How can an antibody grip a surface where exposed strands and loops mix greasy side chains with charged and polar ones? It must cover the former without leaving the latter short of partners. The target here is an Inhibitor I9 domain-containing protein from Aspergillus, and the binder is an antibody Fv.

Target sequence: MPTYMIKLKPTATDDDIKAVKDKAVSNGGTITHEYKLIKGFAVEMPEQVTSMSFVEEHPHVEHVELDQTIKI

Starting design: VH: QVQLVQSGAEVKKPGASVKVSCKASGYTIADHATNWVRQATGQGLEWMGGMDLLYERTGYAQKFQGRVTMTTNTAISTAYMELSSLRSEDTAVYYCVRLGSEYPGGRRLNWGDPWGQGTLVTVSS VL: QSVLTQPPSASGTPGQRVTISCSGSSSNIGSYGASWYQQLPGTAPKLLIYSNNKRPSGVPDRFSGSKSGTSASLAIGGLQSEDEADYYCAAGDIGHNLGTVFGGGTRLTVL

Predicted complex (target, then binder):
Amino acid sequence: MPTYMIKLKPTATDDDIKAVKDKAVSNGGTITHEYKLIKGFAVEMPEQVTSMSFVEEHPHVEHVELDQTIKI
Amino acid sequence: QVQLVQSGAEVKKPGASVKVSCKASGYTIADHATNWVRQATGQGLEWMGGMDLLYERTGYAQKFQGRVTMTTNTAISTAYMELSSLRSEDTAVYYCVRLGSEYPGGRRLNWGDPWGQGTLVTVSS
Amino acid sequence: QSVLTQPPSASGTPGQRVTISCSGSSSNIGSYGASWYQQLPGTAPKLLIYSNNKRPSGVPDRFSGSKSGTSASLAIGGLQSEDEADYYCAAGDIGHNLGTVFGGGTRLTVL
Repeated sequence: MPTYMIKLKPTATDDDIKAVKDKAVSNGGTITHEYKLIKGFAVEMPEQVTSMSFVEEHPHVEHVELDQTIKI
Repeated sequence: QVQLVQSGAEVKKPGASVKVSCKASGYTIADHATNWVRQATGQGLEWMGGMDLLYERTGYAQKFQGRVTMTTNTAISTAYMELSSLRSEDTAVYYCVRLGSEYPGGRRLNWGDPWGQGTLVTVSS
Repeated sequence: QSVLTQPPSASGTPGQRVTISCSGSSSNIGSYGASWYQQLPGTAPKLLIYSNNKRPSGVPDRFSGSKSGTSASLAIGGLQSEDEADYYCAAGDIGHNLGTVFGGGTRLTVL
């Protein structure tokens, strides 16, 4: 199950962050981590989800990045 | 002006540890990943690892797993790299490097800018 | 052995154009592009080209970069004696978000 790192704009409110999290969860995601230093979170998505455009297009989202860390 | 300033040269014996500091100015250290790269005399550049505070990620090259620790103290804008169980082949100049990023077409492109001035670590008996 | 392959040396005379190649794969240059660094003797590397072909402020336009498939190229036009340095290509790596793979470096001599 791939994990995506989602960063919101610095201007996003707590309600904006919740809305983006809810959008990911409604598409089958599980929130795995919430970042301390930025407005953002990590979400684990089902393999069937092949595109994160539903999150990337959200007005308060700055960018979405696939977690590709193999050797931790 | 964006700048990375590293601690001074060190001489160590085999088996010791070294901790190199890297002070950032002109930017918020937490906004960029920081990489550590070393270069033995007359040799090429070798990625050791990096730290990204935004995503709370630290990653080390497999060669250094178990011997290297990278940390950041954001209150003083300083990154650290500690290498333990030093050997003579660890003699090198150690650089900290800020990662710049952009996402053209949804793919992350990274580059190193700026680089610290380098810290010579000499390991000899 | 470096992940990216560069010629170990290159040379030219003042005023000429020199090209330095960098051969990678789909897992690095092909997916994540290339950057180039100049290292003058006794100094830290300096960013010369990022995102395949972009120059940071302060780098002369006689330095140019390009990418074709899984390979990158650095061109230095109007060669000058101060261009005598080591040149490294680098790329991101599909296996690690923070990972960087480097070429072995090219020693450029200005004759």

Binder residues carry the prefix H: (heavy chain) or L: (light chain), target residues carry none, and numbering is sequential along each chain. All structures and effects on binding are computed estimates, untested by experiment. Each trial modifies the best design so far, called the incumbent.

Carrying Y to V at position H:103, the binder is predicted to bind worse than the incumbent. This CDR-H3 tyrosine packs against H63 and hydrogen-bonds to H63 and E65. Valine is shorter and has no hydroxyl, which may explain why the model finds no reliable placement for the variant.

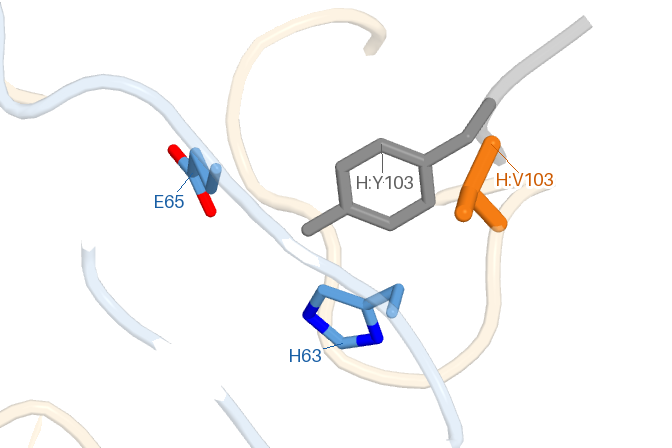
Y to V at H:103, overlaid on the earlier pose near H63 and E65, with the old side chain gray, the new orange and target residues blue. Each close-up shows one of several predicted models, with close polar atoms joined by dashes; the text goes by what most predictions agree on, which may be fewer bonds.

The second trial pairs Y to V at H:55 with I to L at L:94, which the model says likely diminishes binding. H:Y55, in CDR-H2, rests against M5, Y35 and I38 and hydrogen-bonds to H63, while L:I94, in CDR-L3, bonds to Q68 through its backbone. The new pose is uncertain, and this trial cannot separate the two effects.

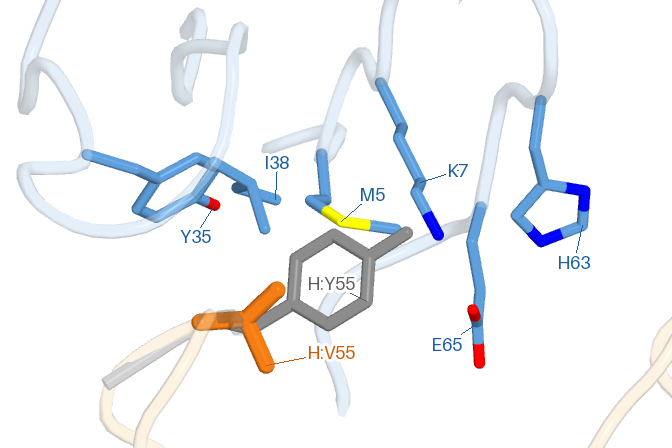
Y to V at H:55, with M5, Y35, I38 and H63.

Following Y to P at H:103 and G to E at L:95, the complex shows impaired predicted binding. Proline cannot reproduce the tyrosine's bonds to H63 and E65, and glutamate adds bulk and charge where L:G95 pairs backbone to backbone with I70. Either could account for the poorly defined complex.

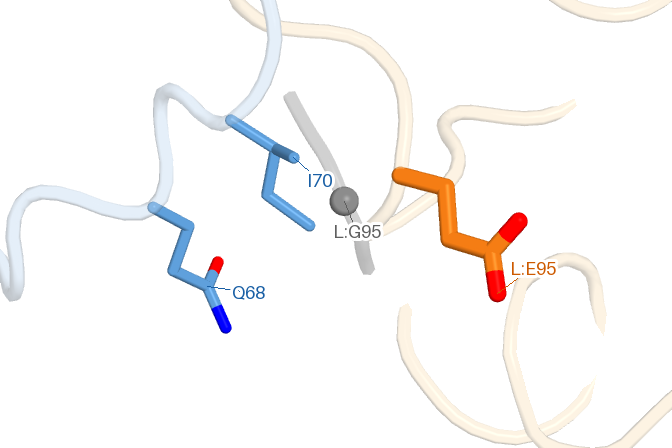
G to E at L:95, overlaid on the earlier pose near Q68 and I70.

For G to T at L:95, computed binding remains about level with the incumbent. The backbone bond to I70 gives way to glancing contact with Q68, T69, K71 and I72, so that bond appears dispensable.

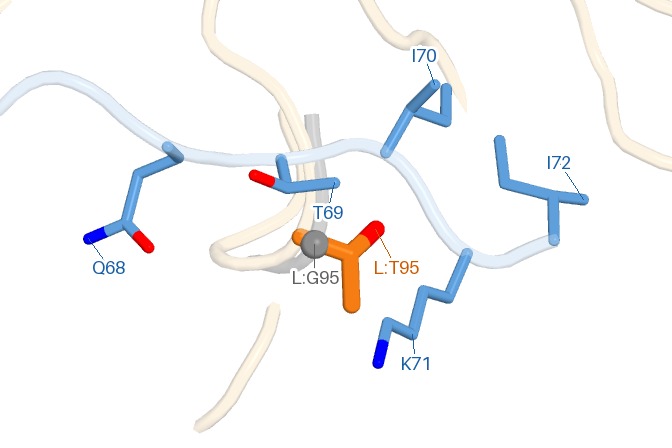
G to T at L:95, with the target stretch from Q68 to I72.

With Y to V at H:55 introduced alone, predicted affinity falls. Again no dependable pose emerges, so this substitution is enough to produce a loss like that in the second trial. Valine is hydrophobic but probably too small to span M5, Y35 and I38.

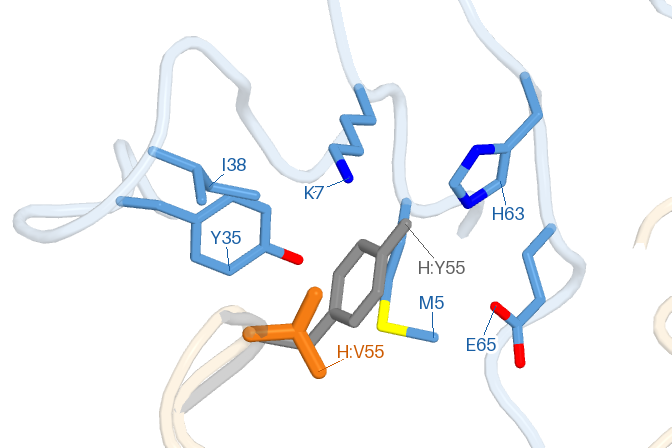
Y to V at H:55, with M5, K7, Y35, I38, H63 and E65.

Introduce R to N at H:57, and the model predicts a decline in binding. This CDR-H2 arginine forms a salt bridge with D67. Asparagine has neither its charge nor its reach, a plausible reason why the binder no longer docks convincingly.

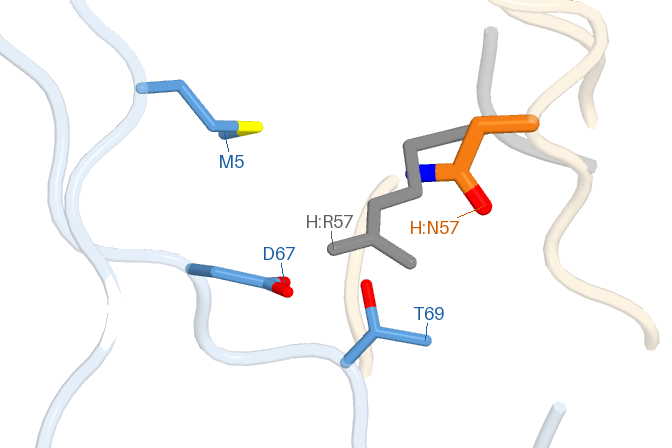
R to N at H:57, overlaid on the earlier pose near M5, D67 and T69.

Carrying Y to R at L:32, the binder is expected to bind much like the incumbent. The CDR-L1 tyrosine hydrogen-bonds to Q68, whereas arginine finds no lasting partner. That bond seems to contribute little.

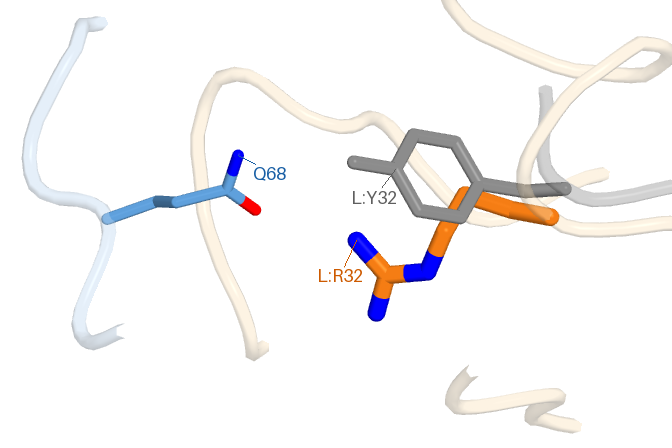
Y to R at L:32, beside Q68.

Changing N to D at L:97, the model says, likely weakens binding. This CDR-L3 asparagine packs on Q68 and hydrogen-bonds to E65 and the backbone of L66 and Q68. Aspartate keeps the shape but puts a negative charge near E65, and repulsion could explain the unresolved pose.

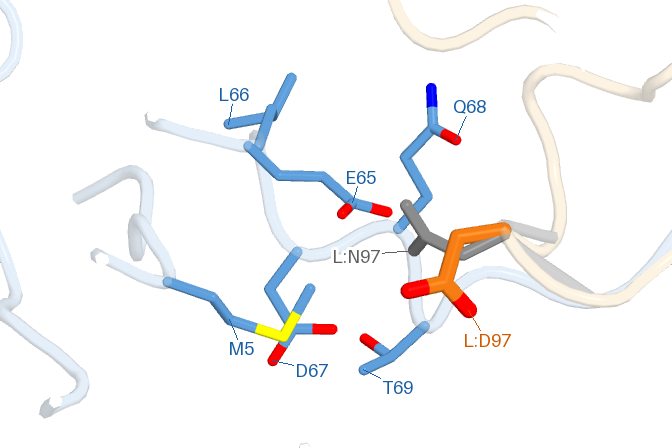
N to D at L:97, with M5 and the stretch from E65 to T69.

Following Y to Q at H:55, the modelled complex shows poorer binding. Glutamine can form hydrogen bonds, yet the model cannot place the variant with confidence. Together with the valine result, this suggests that M5, Y35 and I38 need a broad ring against them.

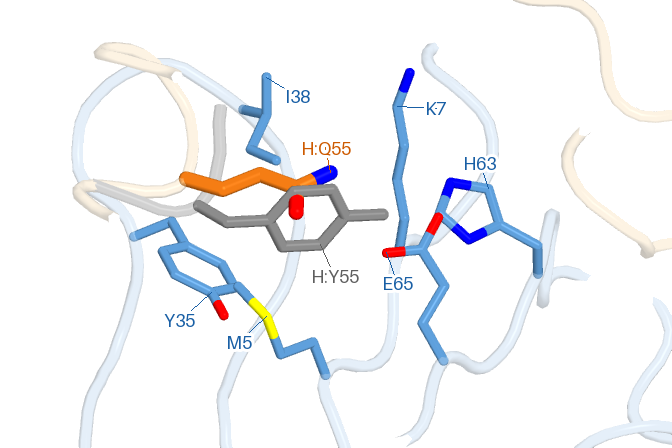
Y to Q at H:55, with M5, Y35, I38 and H63.

For N to F at L:97, predicted binding is essentially unchanged. Phenylalanine gives up the asparagine's hydrogen bonds and leans on M5 instead. L:Y32 gains packing on Q68, while L:I94 loses its backbone bond there. Nonpolar contact apparently offsets the lost polar bonds. The incumbent remains the starting design.

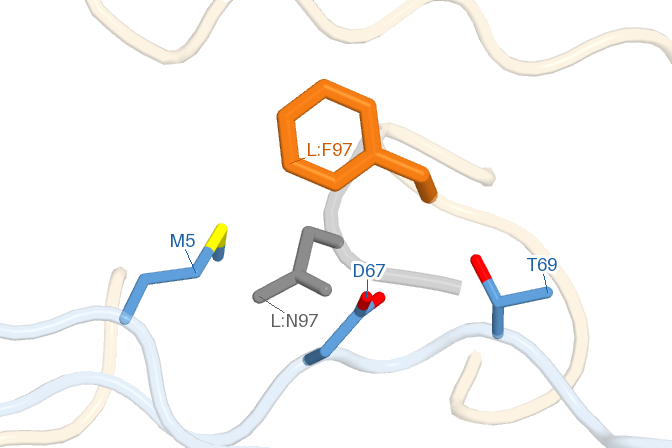
N to F at L:97, with the old binder overlaid on the new pose near M5, D67 and T69.

With L to G at H:54 introduced, computed affinity rises. The CDR-H2 leucine packs on I38, whereas glycine merely grazes Y35 and I38. The binder shifts, however: H:Y103 packs on E65, H:G106 pairs backbone to backbone with L66, and L:Y32 packs on Q68, though L:I94 loses its bond to Q68. Removing bulk, or freeing the loop, may let the whole Fv seat better. This variant becomes the incumbent.

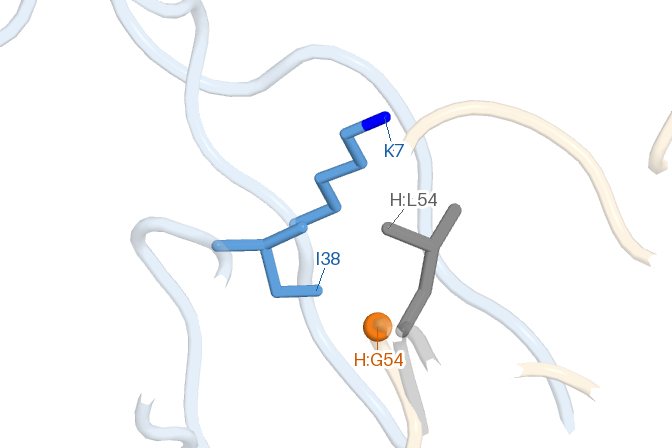
L to G at H:54, with K7 and I38.

Introduce Y to F at H:55 with G to S at H:106, and the prediction is an improvement in binding. Phenylalanine forfeits the hydrogen bond to H63 but keeps the ring's packing on M5, K7, Y35, I38 and H63, adding I6 and E65. Serine, in CDR-H3, retains the backbone bond to L66, packs on Y4, V64 and E65, and hydrogen-bonds to the target's helical E56. L:N97 gains packing on E65, although H:D52 now lies near that like charge. Both substitutions are carried forward, with their separate contributions unknown.

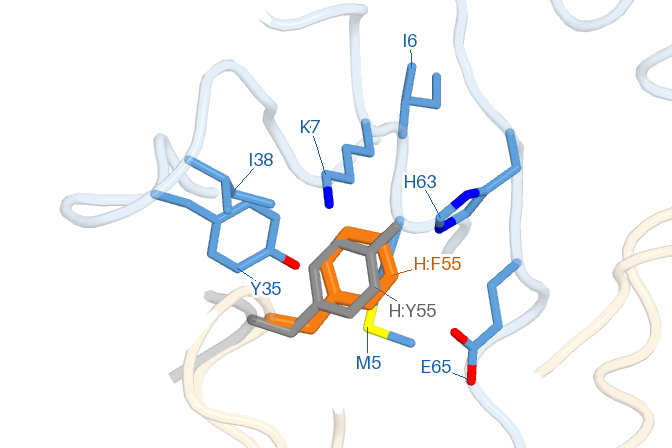
Y to F at H:55, with M5, I6, K7, Y35, I38, H63 and E65.

Carrying S to G at H:106 and Y to R at L:32, the binder is predicted to bind less well than the incumbent. Glycine loses the serine's packing and bonds, only brushing E56, and arginine scarcely reaches Q68. L:H96 gains contact with I72, while L:N97 stops packing on E65. Since the same L:32 substitution is neutral in the starting design, losing serine is the likelier cause, though the background has changed.

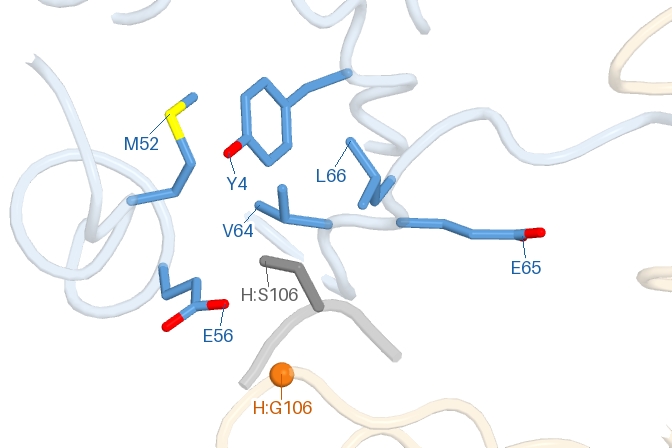
S to G at H:106, with Y4, E56, V64, E65 and L66.

Combining S to K at H:106 with R to K at H:108 likely has little effect on binding, the model says. H:K106 trades the serine's wider contacts for packing on E56 and a bond to its backbone. H:K108, also in CDR-H3, preserves the arginine's packing and salt bridge with E65. H:R57 gains T69 and H:D52 no longer crowds E65, but H:F55 loses I6 and H:Y103 loses E65. These changes seem to cancel, and the incumbent stays.

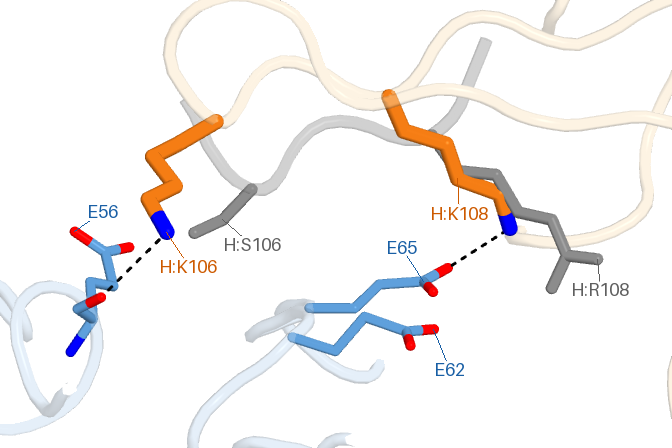
S to K at H:106 and R to K at H:108, with the old binder overlaid on the new pose near E56, E62 and E65.

Following A to L at H:30, the complex shows improved predicted binding. The CDR-H1 alanine hardly reaches L37, whereas leucine packs against both L37 and I38. Covering these hydrophobic loop residues is the probable benefit, and the substitution is kept.

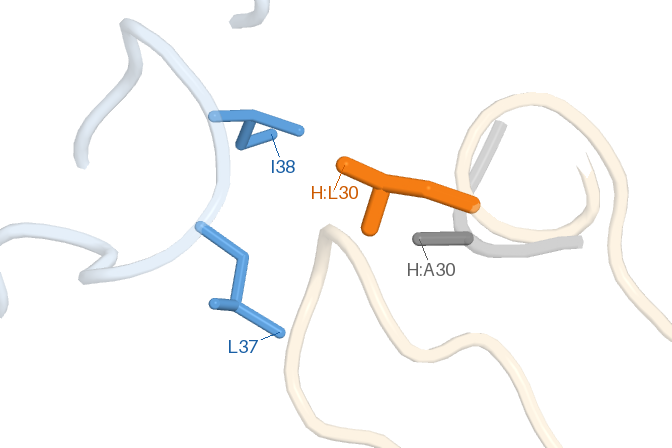
A to L at H:30, with L37 and I38.

For Y to H at H:103 with N to L at L:97, computed binding deteriorates. Histidine packs on H63 and bonds to it but loses the tyrosine's packing on E65. Leucine makes no sustained contact, abandoning the asparagine's bonds to E65, L66, Q68 and T69. Packing of H:F55 on I6 and L:Y32 on Q68 also disappears, as does the close approach of H:D52 to E65. Neither substitution can be singled out.

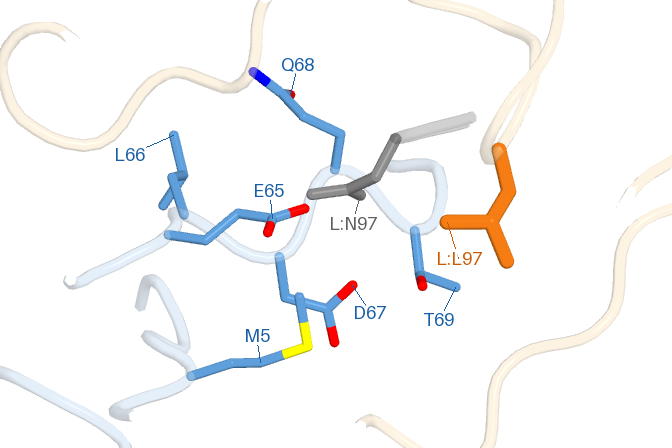
N to L at L:97, with M5 and the stretch from E65 to T69.

The best design therefore carries A to L at H:30, L to G at H:54, Y to F at H:55 and G to S at H:106. It is predicted to bind far better than the start, with a confidently modelled interface.

Final design: VH: QVQLVQSGAEVKKPGASVKVSCKASGYTILDHATNWVRQATGQGLEWMGGMDLGFERTGYAQKFQGRVTMTTNTAISTAYMELSSLRSEDTAVYYCVRLGSEYPGSRRLNWGDPWGQGTLVTVSS VL: QSVLTQPPSASGTPGQRVTISCSGSSSNIGSYGASWYQQLPGTAPKLLIYSNNKRPSGVPDRFSGSKSGTSASLAIGGLQSEDEADYYCAAGDIGHNLGTVFGGGTRLTVL

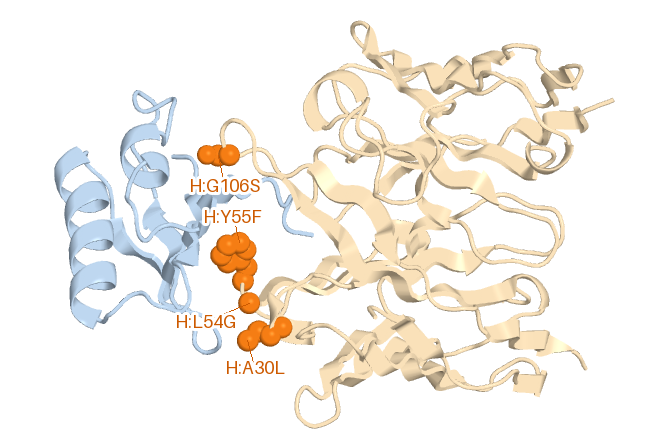
The final complex, with the target pale blue, the binder pale orange and side chains that differ from the start as orange spheres.

For this target, the predictions favor an aromatic ring at H:55 over M5, Y35 and I38, leucine at H:30 against L37 and I38, and glycine at H:54. Along the polar stretch, they favor tyrosine at H:103 against H63 and E65, and positive charges at H:57 and H:108 facing D67 and E65, although no trial removes the charge at H:108. H:106 seems to want a side chain that reaches the target's E56, such as serine or lysine. Asparagine suits L:97, with phenylalanine tolerated in the starting design, while L:32 and L:95 appear more forgiving. The predictions argue against valine or glutamine at H:55, a small aliphatic residue at H:103, loss of the salt bridge to D67, and a negative charge at L:97.